# Side-chain replacements in a minibinder for a bacterial RNA-binding protein

The target is a bacterial RNA-binding protein: MKLWLMKSEPDVFSIQDLARDRTTTWEGVRNYQARNFMRDDMKVGDLVLYYHSNADPSGVAGVARVAKLAYPDPTQFDPKSEYYDEGSPKDDPRWLMVDVEFVEAFDEVVSLDRLKSDKALDGMLVIKKGQRLSVQPVEKKHFARVLKLAGAKTKL

Starting minibinder: MKFTEEERKELKEFFEKILEKIEEEEVEDVNDVYDLIEEEAKTRGPDFRKLIPELFDFLWKNLGFAPYTSFSKEELKELFKEFLE

The predicted pose of the binder on its target:
Amino acid sequence: MKLWLMKSEPDVFSIQDLARDRTTTWEGVRNYQARNFMRDDMKVGDLVLYYHSNADPSGVAGVARVAKLAYPDPTQFDPKSEYYDEGSPKDDPRWLMVDVEFVEAFDEVVSLDRLKSDKALDGMLVIKKGQRLSVQPVEKKHFARVLKLAGAKTKL
Amino acid sequence: MKFTEEERKELKEFFEKILEKIEEEEVEDVNDVYDLIEEEAKTRGPDFRKLIPELFDFLWKNLGFAPYTSFSKEELKELFKEFLE
């Protein structure tokens, strides 16, 4: 089982929105690194740190789970979508999405400042200056540490 | 993997640009190299951008991805030569 962190702006789709809907498609990924993680490495049941980006505070807000393996993201073919990609071939779609499902919402967001100040999280990608990868792998020791910081009910 | 003469010329120019950026910027790991490739690809036309997924997947298979993984510019140059063959 691999472990992930996935970023969403809470104004767009928060952990609370996920809790309400139970599952969501993870559309709009337009970065090759993120796409390759979804295409090549994700498996159903993989746990996800749900990260609120561009928020006050930004940080890990809960836990999700991969519910469906990577498949074509239809927004790449819709000219009205902000995610439209005119150059994507229909017979070999460039962009993919997964589905994720709700697991847990934390009582308090584990803020990015809190993550940066915890030495047990040294090397975690989300802390790296300038790292903008919206789908990224998380080492087991880092995932477990974040759960501990959150007082989470979720167990590895 | 076969490229036309013009595709090969554009891929060489593209890669030379990536190497310039690596020399000019503080590029520390493989993740930074991938970011440079993705950003430079955005400056190219749609016909050239069709080649980028193949280049990216080739490098991805040979260099991998891990936090703070170092890289060798010599290895990167050799991989690119292999990609063009």
């Amino acid at each position: 089982m691999k472990l992930w962190l996935m970023k969403s702006e809470p104004d767009v789709f928060s952990i609370q929105d996920l809790a309400r809907d139970r599952t969501t498609t993870w559309e709009g990924v337009r970065n090759y690194q993120a796409r390759n993680f979804m295409r090549d490495d994700m498996k159903v049941g993989d746990l996800v740190l749900y990260y609120h980006s561009n928020a006050d505070p930004s940080g890990v807000a809960g836990v999700a789970r991969v519910a469906k393996l990577a498949y074509p993201d239809p927004t790449q073919f819709d000219p009205k979508s902000e995610y439209y990609d005119e150059g994507s071939p229909k017979d070999d779609p460039r962009w993919l999405m997964v589905d994720v499902e709700f697991v847990e919402a934390f009582d308090e967001v584990v803020s990015l400042d809190r993550l940066k100040s915890d030495k047990a999280l040294d090397g975690m990608l989300v802390i790296k200056k300038g790292q903008r990868l919206s789908v990224q792998p998380v080492e087991k020791k880092h995932f477990a540490r974040v759960l501990k910081l959150a007082g989470a009910k979720t167990k590895l | 993997m076969k490229f036309t003469e013009e595709e090969r010329k554009e891929l060489k120019e593209f890669f030379e640009k990536i190497l310039e950026k690596i020399e000019e910027e503080e590029v520390e790991d493989v993740n930074d190299v991938y970011d440079l490739i993705e950003e430079e690809a955005k400056t190219r036309g749609p016909d050239f951008r069709k080649l980028i997924p193949e280049l990216f997947d080739f490098l991805w298979k040979n260099l991998g991805f891990a936090p703070y993984t170092s890289f060798s510019k010599e290895e990167l140059k050799e991989l690119f030569k292999e990609f063009l063959e």

All structures here are predicted, and the binding outcomes are computed from their interfaces rather than measured.

## The binder's helices and flanking loops

In trial 1, Asn31His + Glu38Thr + Tyr68Trp gives a far poorer predicted binder than the starting design. On binder helix 2, Asn31 originally grazes the target, while Glu38 hydrogen-bonds to target Asn31 and the backbone of Tyr32 and Gln33. Binder loop residue Tyr68 rests against target Gly123 and Lys128. The variant cannot be placed reliably, and the replacements' effects are inseparable.

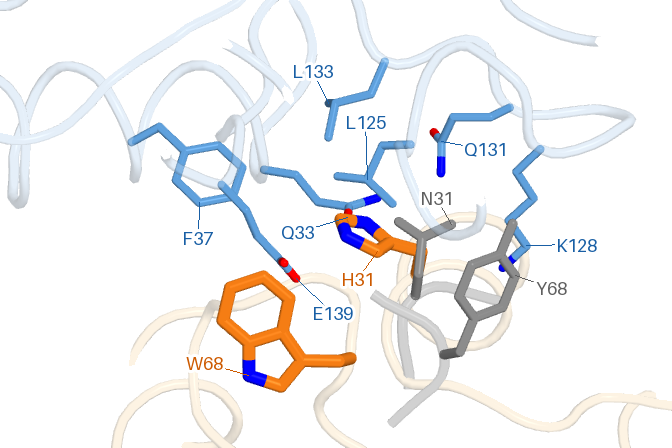
Tyr68Trp and Asn31His overlaid on the earlier pose near target Gln33, Leu125 and Lys128, with old side chains gray, new ones orange and target residues blue. Dashes in these pictures mark polar contacts in a single prediction; a bond that most other predictions lack is treated as absent in the text.

Trial 2, Asn31Val + Phe56Met, is a poorer predicted binder than the start. Phe56, on binder helix 3, lies against target Tyr32 and Gln33. Flexible methionine may cover them less well than a flat ring, but the variant's position is uncertain and the trial isolates neither change.

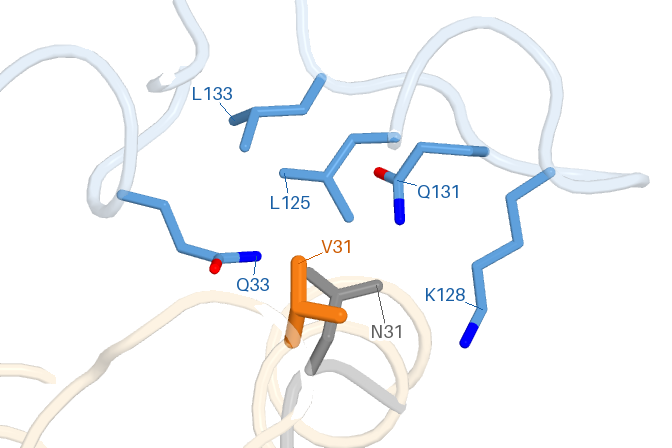
Asn31Val beside target Gln33, Leu125 and Gln131.

Glu38Gln alone, in trial 3, also yields a poorer predicted binder. Glutamine keeps the length of glutamate but loses its charge, which in this design may weaken the hydrogen bonds around target Asn31, Tyr32 and Gln33. No dependable complex is available to confirm this.

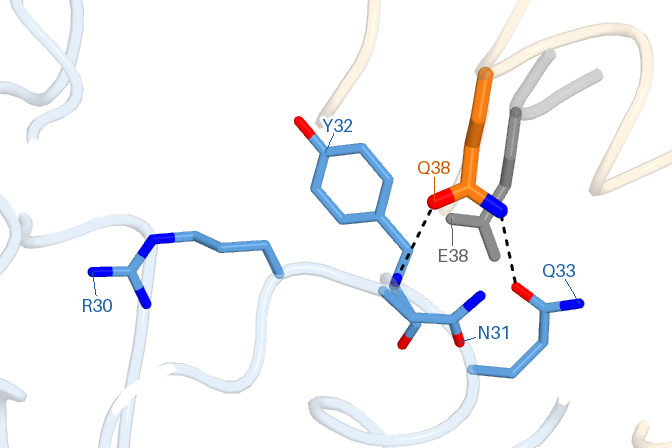
Glu38Gln beside target Asn31, Tyr32 and Gln33.

Trial 4 introduces Asp29Asn + Asp35Glu + Tyr68Arg and is a far poorer predicted binder. In the starting binder, loop residue Asp29 forms a salt bridge with target Lys128, and Asp35 on helix 2 hydrogen-bonds to target Gln33. Removing an acid and adding a base near Lys128 may be unfavorable, although the new contacts remain unresolved.

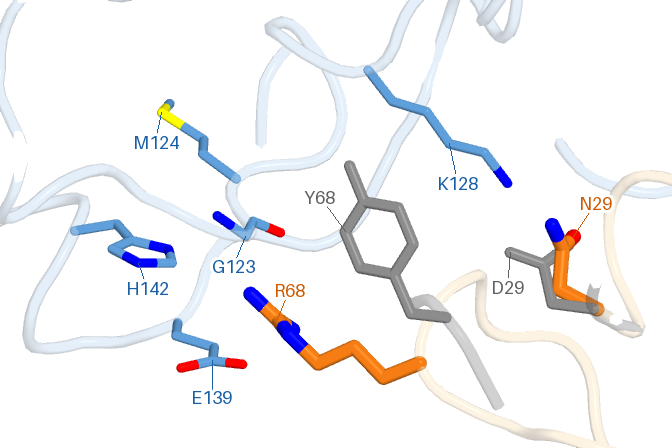
Tyr68Arg and Asp29Asn overlaid on the earlier pose near target Gly123, Lys128 and Glu139.

With Phe65Leu + Tyr68Asn, trial 5 produces a much poorer predicted binder. Phe65, in the binder loop after helix 3, sits on a hydrophobic patch of target Phe37, Leu125, Leu133 and Pro137. Removing both aromatic rings plausibly costs packing surface, and no convincing binding arrangement emerges.

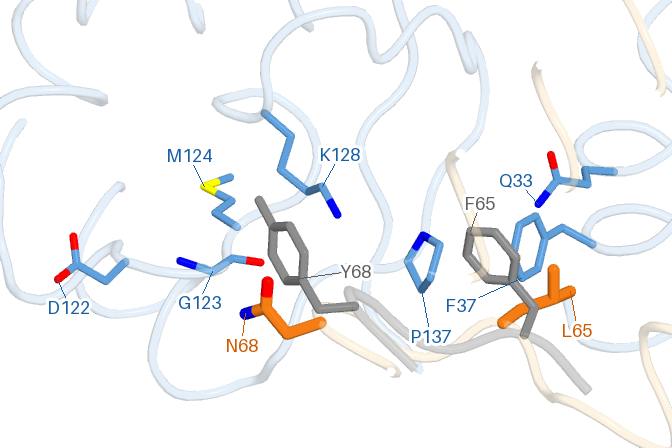
Phe65Leu and Tyr68Asn near target Phe37, Gly123, Lys128 and Pro137.

Trial 6, Asp29Thr + Phe65His, is a better predicted binder and succeeds the start as the current lead. Binder Thr29 gives up the salt bridge and only brushes target Lys128. His65 retains just Phe37 of the target's hydrophobic patch, but its polar ring hydrogen-bonds to target Asp41. Elsewhere, binder Glu39 gains a salt bridge to target Arg132, binder Trp60 a hydrogen bond to target Asp40, and binder Pro67 packing against target Pro137. The benefit may come from this wider adjustment and cannot be assigned to either replacement.

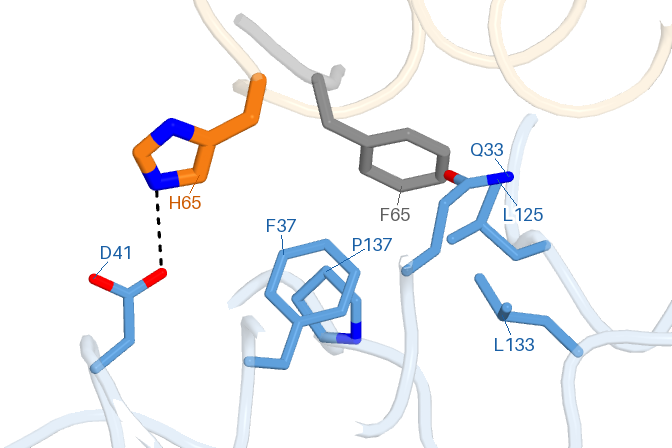
Phe65His among target Phe37, Asp41, Leu125 and Pro137.

## Helix 2 against target Gln33 and Arg132

Asp32Glu + Asp35Glu + Glu39Leu, in trial 7, makes a predicted binder comparable to the current lead and is not kept. Binder position 32 loses its salt bridge to target Lys128. The bridge to target Arg132 passes from binder position 39, now nonpolar, to the lengthened Glu35, which leaves target Gln33. The backbone of binder Asn31 gains a hydrogen bond to that glutamine, so gains and losses may cancel.

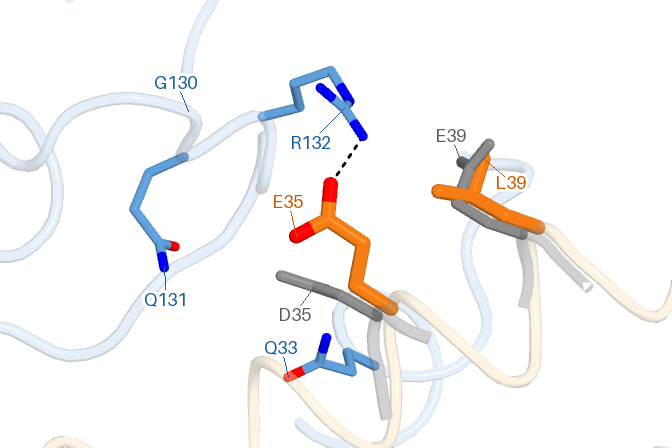
Asp35Glu and Glu39Leu near target Gln33 and Arg132.

In trial 8, Tyr34Ile is a far poorer predicted binder. Tyr34 on binder helix 2 leans on target Gln33, and the variant has no trustworthy placement. A shorter, branched side chain probably cannot supply the ring's broad face.

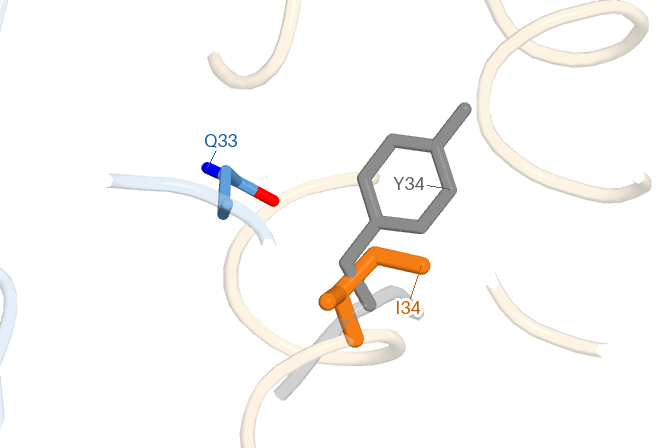
Tyr34Ile beside target Gln33.

Trial 9 combines Asp35Gln + Glu39Asp, giving a better predicted binder that becomes the current lead. Where binder Asp35 bonds to target Gln33, the longer Gln35 hydrogen-bonds to the backbone of target Gly130 and Arg132 and lies against the arginine. Binder Asp39 preserves the salt bridge to Arg132. The new contacts suggest a role for glutamine's reach, though the two replacements are not separated.

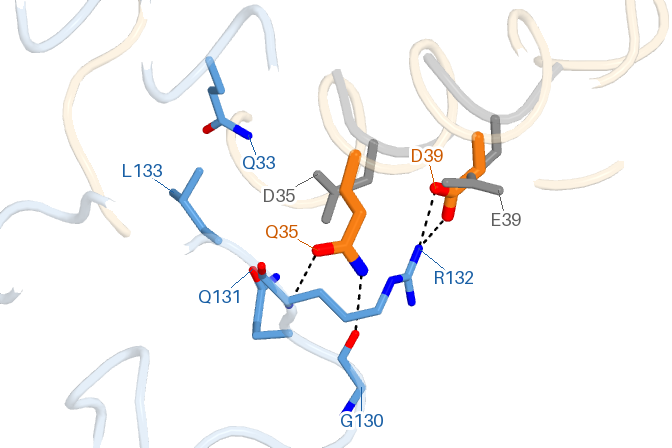
Asp35Gln and Glu39Asp near target Gly130, Gln131 and Arg132.

A poorer predicted binder results from Asp39Arg in trial 10. The salt bridge to target Arg132 disappears, and the new arginine finds no lasting partner, consistent with repulsion between like charges. Binder Gln35 also stops packing against Arg132, and binder Asn31 loses a hydrogen bond to target Gln131.

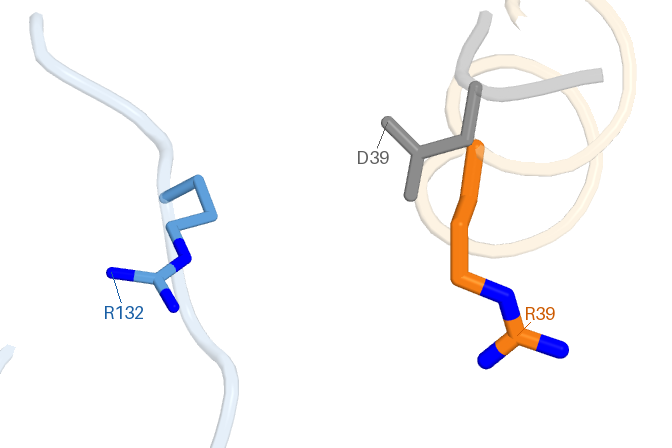
Asp39Arg beside target Arg132.

Trial 11 applies Asn31Val alone and is a far better predicted binder, taking over as the current lead. Binder Asn31 hydrogen-bonds to target Gln33 and Gln131, whereas valine bonds to Gln33 through its backbone and nestles against target Leu125. Binder Tyr68 also gains a hydrogen bond to the backbone of target Gly123. A small nonpolar side chain appears to suit this site, so the loss in trial 2 may reflect Phe56Met or the earlier sequence background.

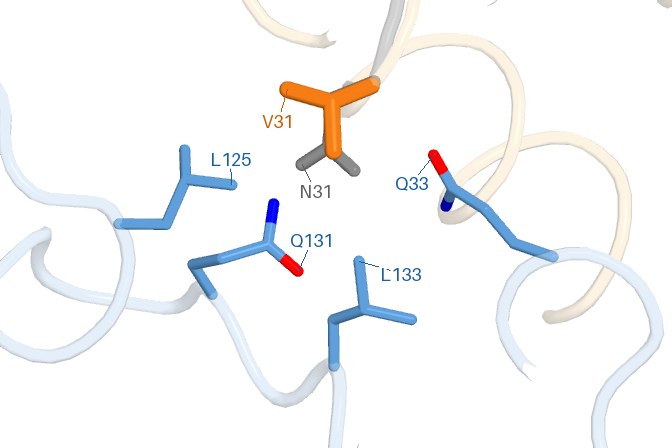
Asn31Val among target Gln33, Leu125, Gln131 and Leu133.

## Helix 3 and the following loop

In trial 12, Asp32Asn + Phe56Trp + Trp60Val gives a far poorer predicted binder. In the current lead, Asp32 engages target Lys128 and Gln131, and Phe56 covers target Tyr32 and Gln33. Binder Trp60 spans target Gln33, Asn36 and Phe37 while bonding to Asp40. The variant's placement is unreliable; lost charge, crowding at position 56 or a gap at position 60 could each contribute.

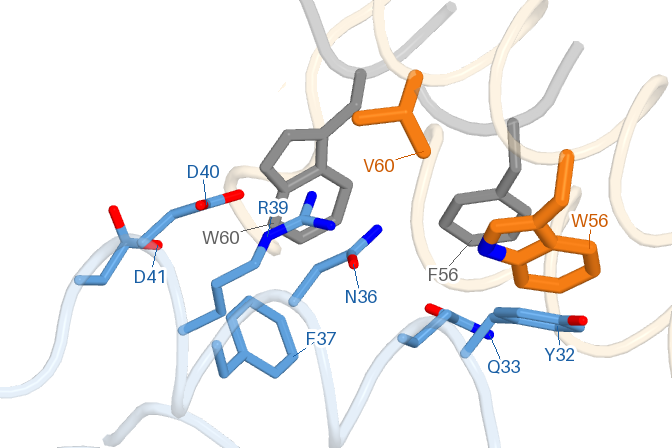
Trp60Val and Phe56Trp near target Tyr32, Gln33, Phe37 and Asp40.

Thr69Ala, in trial 13, is an essentially equivalent predicted binder and is not carried forward. Neither side chain at this binder loop position touches the target consistently, which probably explains the tolerance.

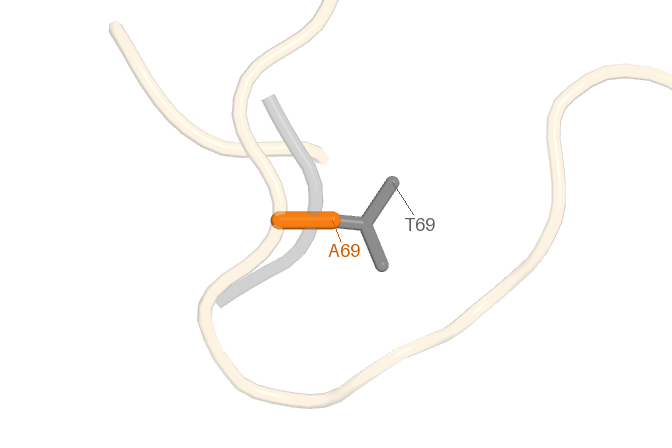
Thr69Ala, with no target residue near enough to be drawn.

Trial 14, Pro53Gln + His65Tyr + Tyr68Lys, is a much poorer predicted binder. In the current lead, Pro53 on helix 3 meets target Tyr32, His65 contacts target Phe37 and Asp41, and Tyr68 lies along target Gly123, Leu125 and Glu139. Flexible polar side chains may pack less well, and tyrosine may not reproduce histidine's bonding geometry. Without a credible complex, the cause stays open.

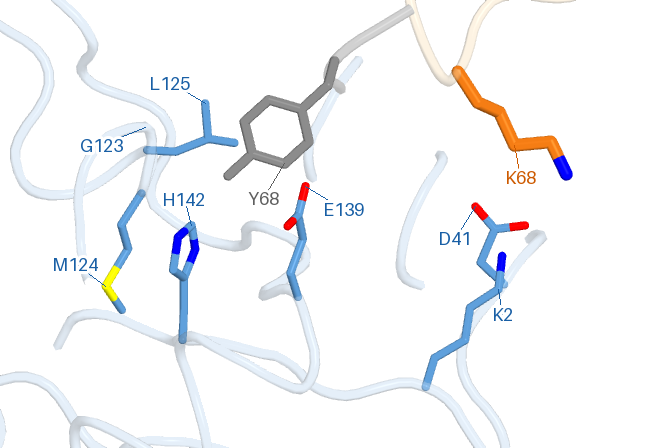
Tyr68Lys overlaid on the earlier pose near target Gly123, Leu125 and Glu139.

## The middle of helix 2 and the loop periphery

Tyr34Lys makes trial 15 a far poorer predicted binder. As with isoleucine, the binder loses the ring that rests on target Gln33 and cannot be positioned with confidence. Two such different replacements suggest that the tyrosine itself matters, through target packing or through support of the binder's fold.

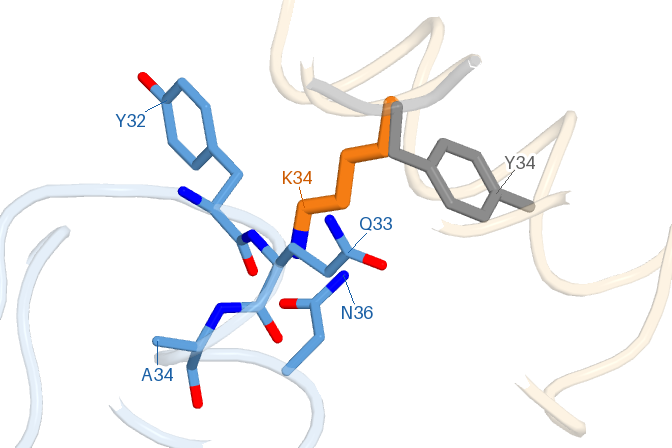
Tyr34Lys overlaid on the earlier pose near target Tyr32, Gln33 and Asn36.

With Glu38Gln + Ala66Asp + Ser70Lys, trial 16 is a better predicted binder and becomes the current lead. Binder Gln38 keeps the packing and backbone hydrogen bond with target Tyr32 but drops the contacts with target Asn31 and Gln33. Binder loop positions 66 and 70 make no persistent target contact before or after, and Tyr68 loses its bond to target Gly123. The contacts do not explain the gain. Given trial 3, the effect of Glu38Gln either depends on context or is outweighed by the loop replacements.

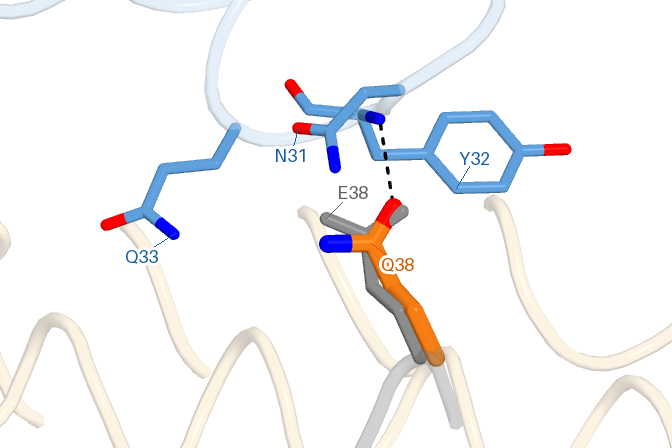
Glu38Gln next to target Asn31, Tyr32 and Gln33.

In trial 17, Gln35Asn yields a far poorer predicted binder. Binder Gln35 bonds to the backbone of target Gly130 and Arg132 and packs against Gln131 and Arg132. Asparagine instead bonds to target Gln33, as the original aspartate does. Since it carries the same amide on a chain one carbon shorter, lost reach is the likely cause.

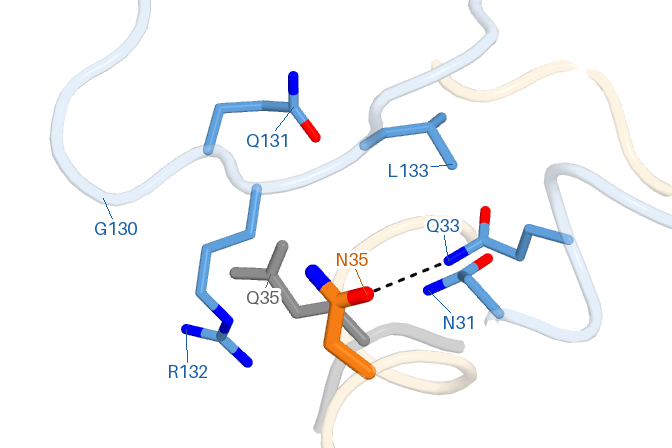
Gln35Asn near target Gln33, Gly130, Gln131 and Arg132.

## The interface as a whole

The best design is that of trial 16, a far better predicted binder than the start, with a confidently modelled interface. It carries Asp29Thr + Asn31Val + Asp35Gln + Glu38Gln + Glu39Asp + Phe65His + Ala66Asp + Ser70Lys.

Final sequence: MKFTEEERKELKEFFEKILEKIEEEEVETVVDVYQLIQDEAKTRGPDFRKLIPELFDFLWKNLGHDPYTKFSKEELKELFKEFLE

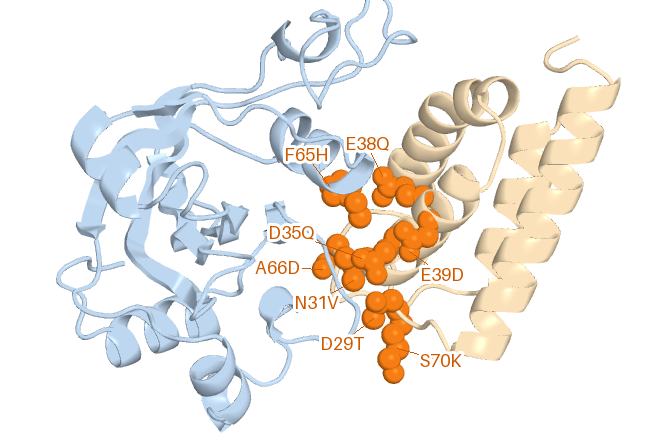
The final complex, with the target pale blue, the binder pale orange and side chains that differ from the start as orange spheres.

On binder helix 2, the predictions favor a small nonpolar valine at position 31 and tyrosine at 34, both against target Gln33. They also favor glutamine at 35, long enough to reach the backbone of target Gly130 and Arg132, and an acid at 39 opposite that arginine. Binder Asp32 pairs with target Lys128, while position 38 bonds to the backbone of target Tyr32 as either glutamate or glutamine.

On binder helix 3, the favored design keeps Ile52, Pro53 and Phe56 around target Tyr32, Trp60 across target Gln33, Asn36 and Phe37, and Asp57 paired with target Arg35 and Arg39, although none is tested alone. In the following loop, it has histidine at 65 bonding to target Asp41, with Pro67 and Tyr68 covering target Leu125.

The predictions disfavor isoleucine or lysine at binder position 34, a shorter amide at 35, a positive charge at 39, and the tested combinations that replace Phe56, Trp60 or Tyr68.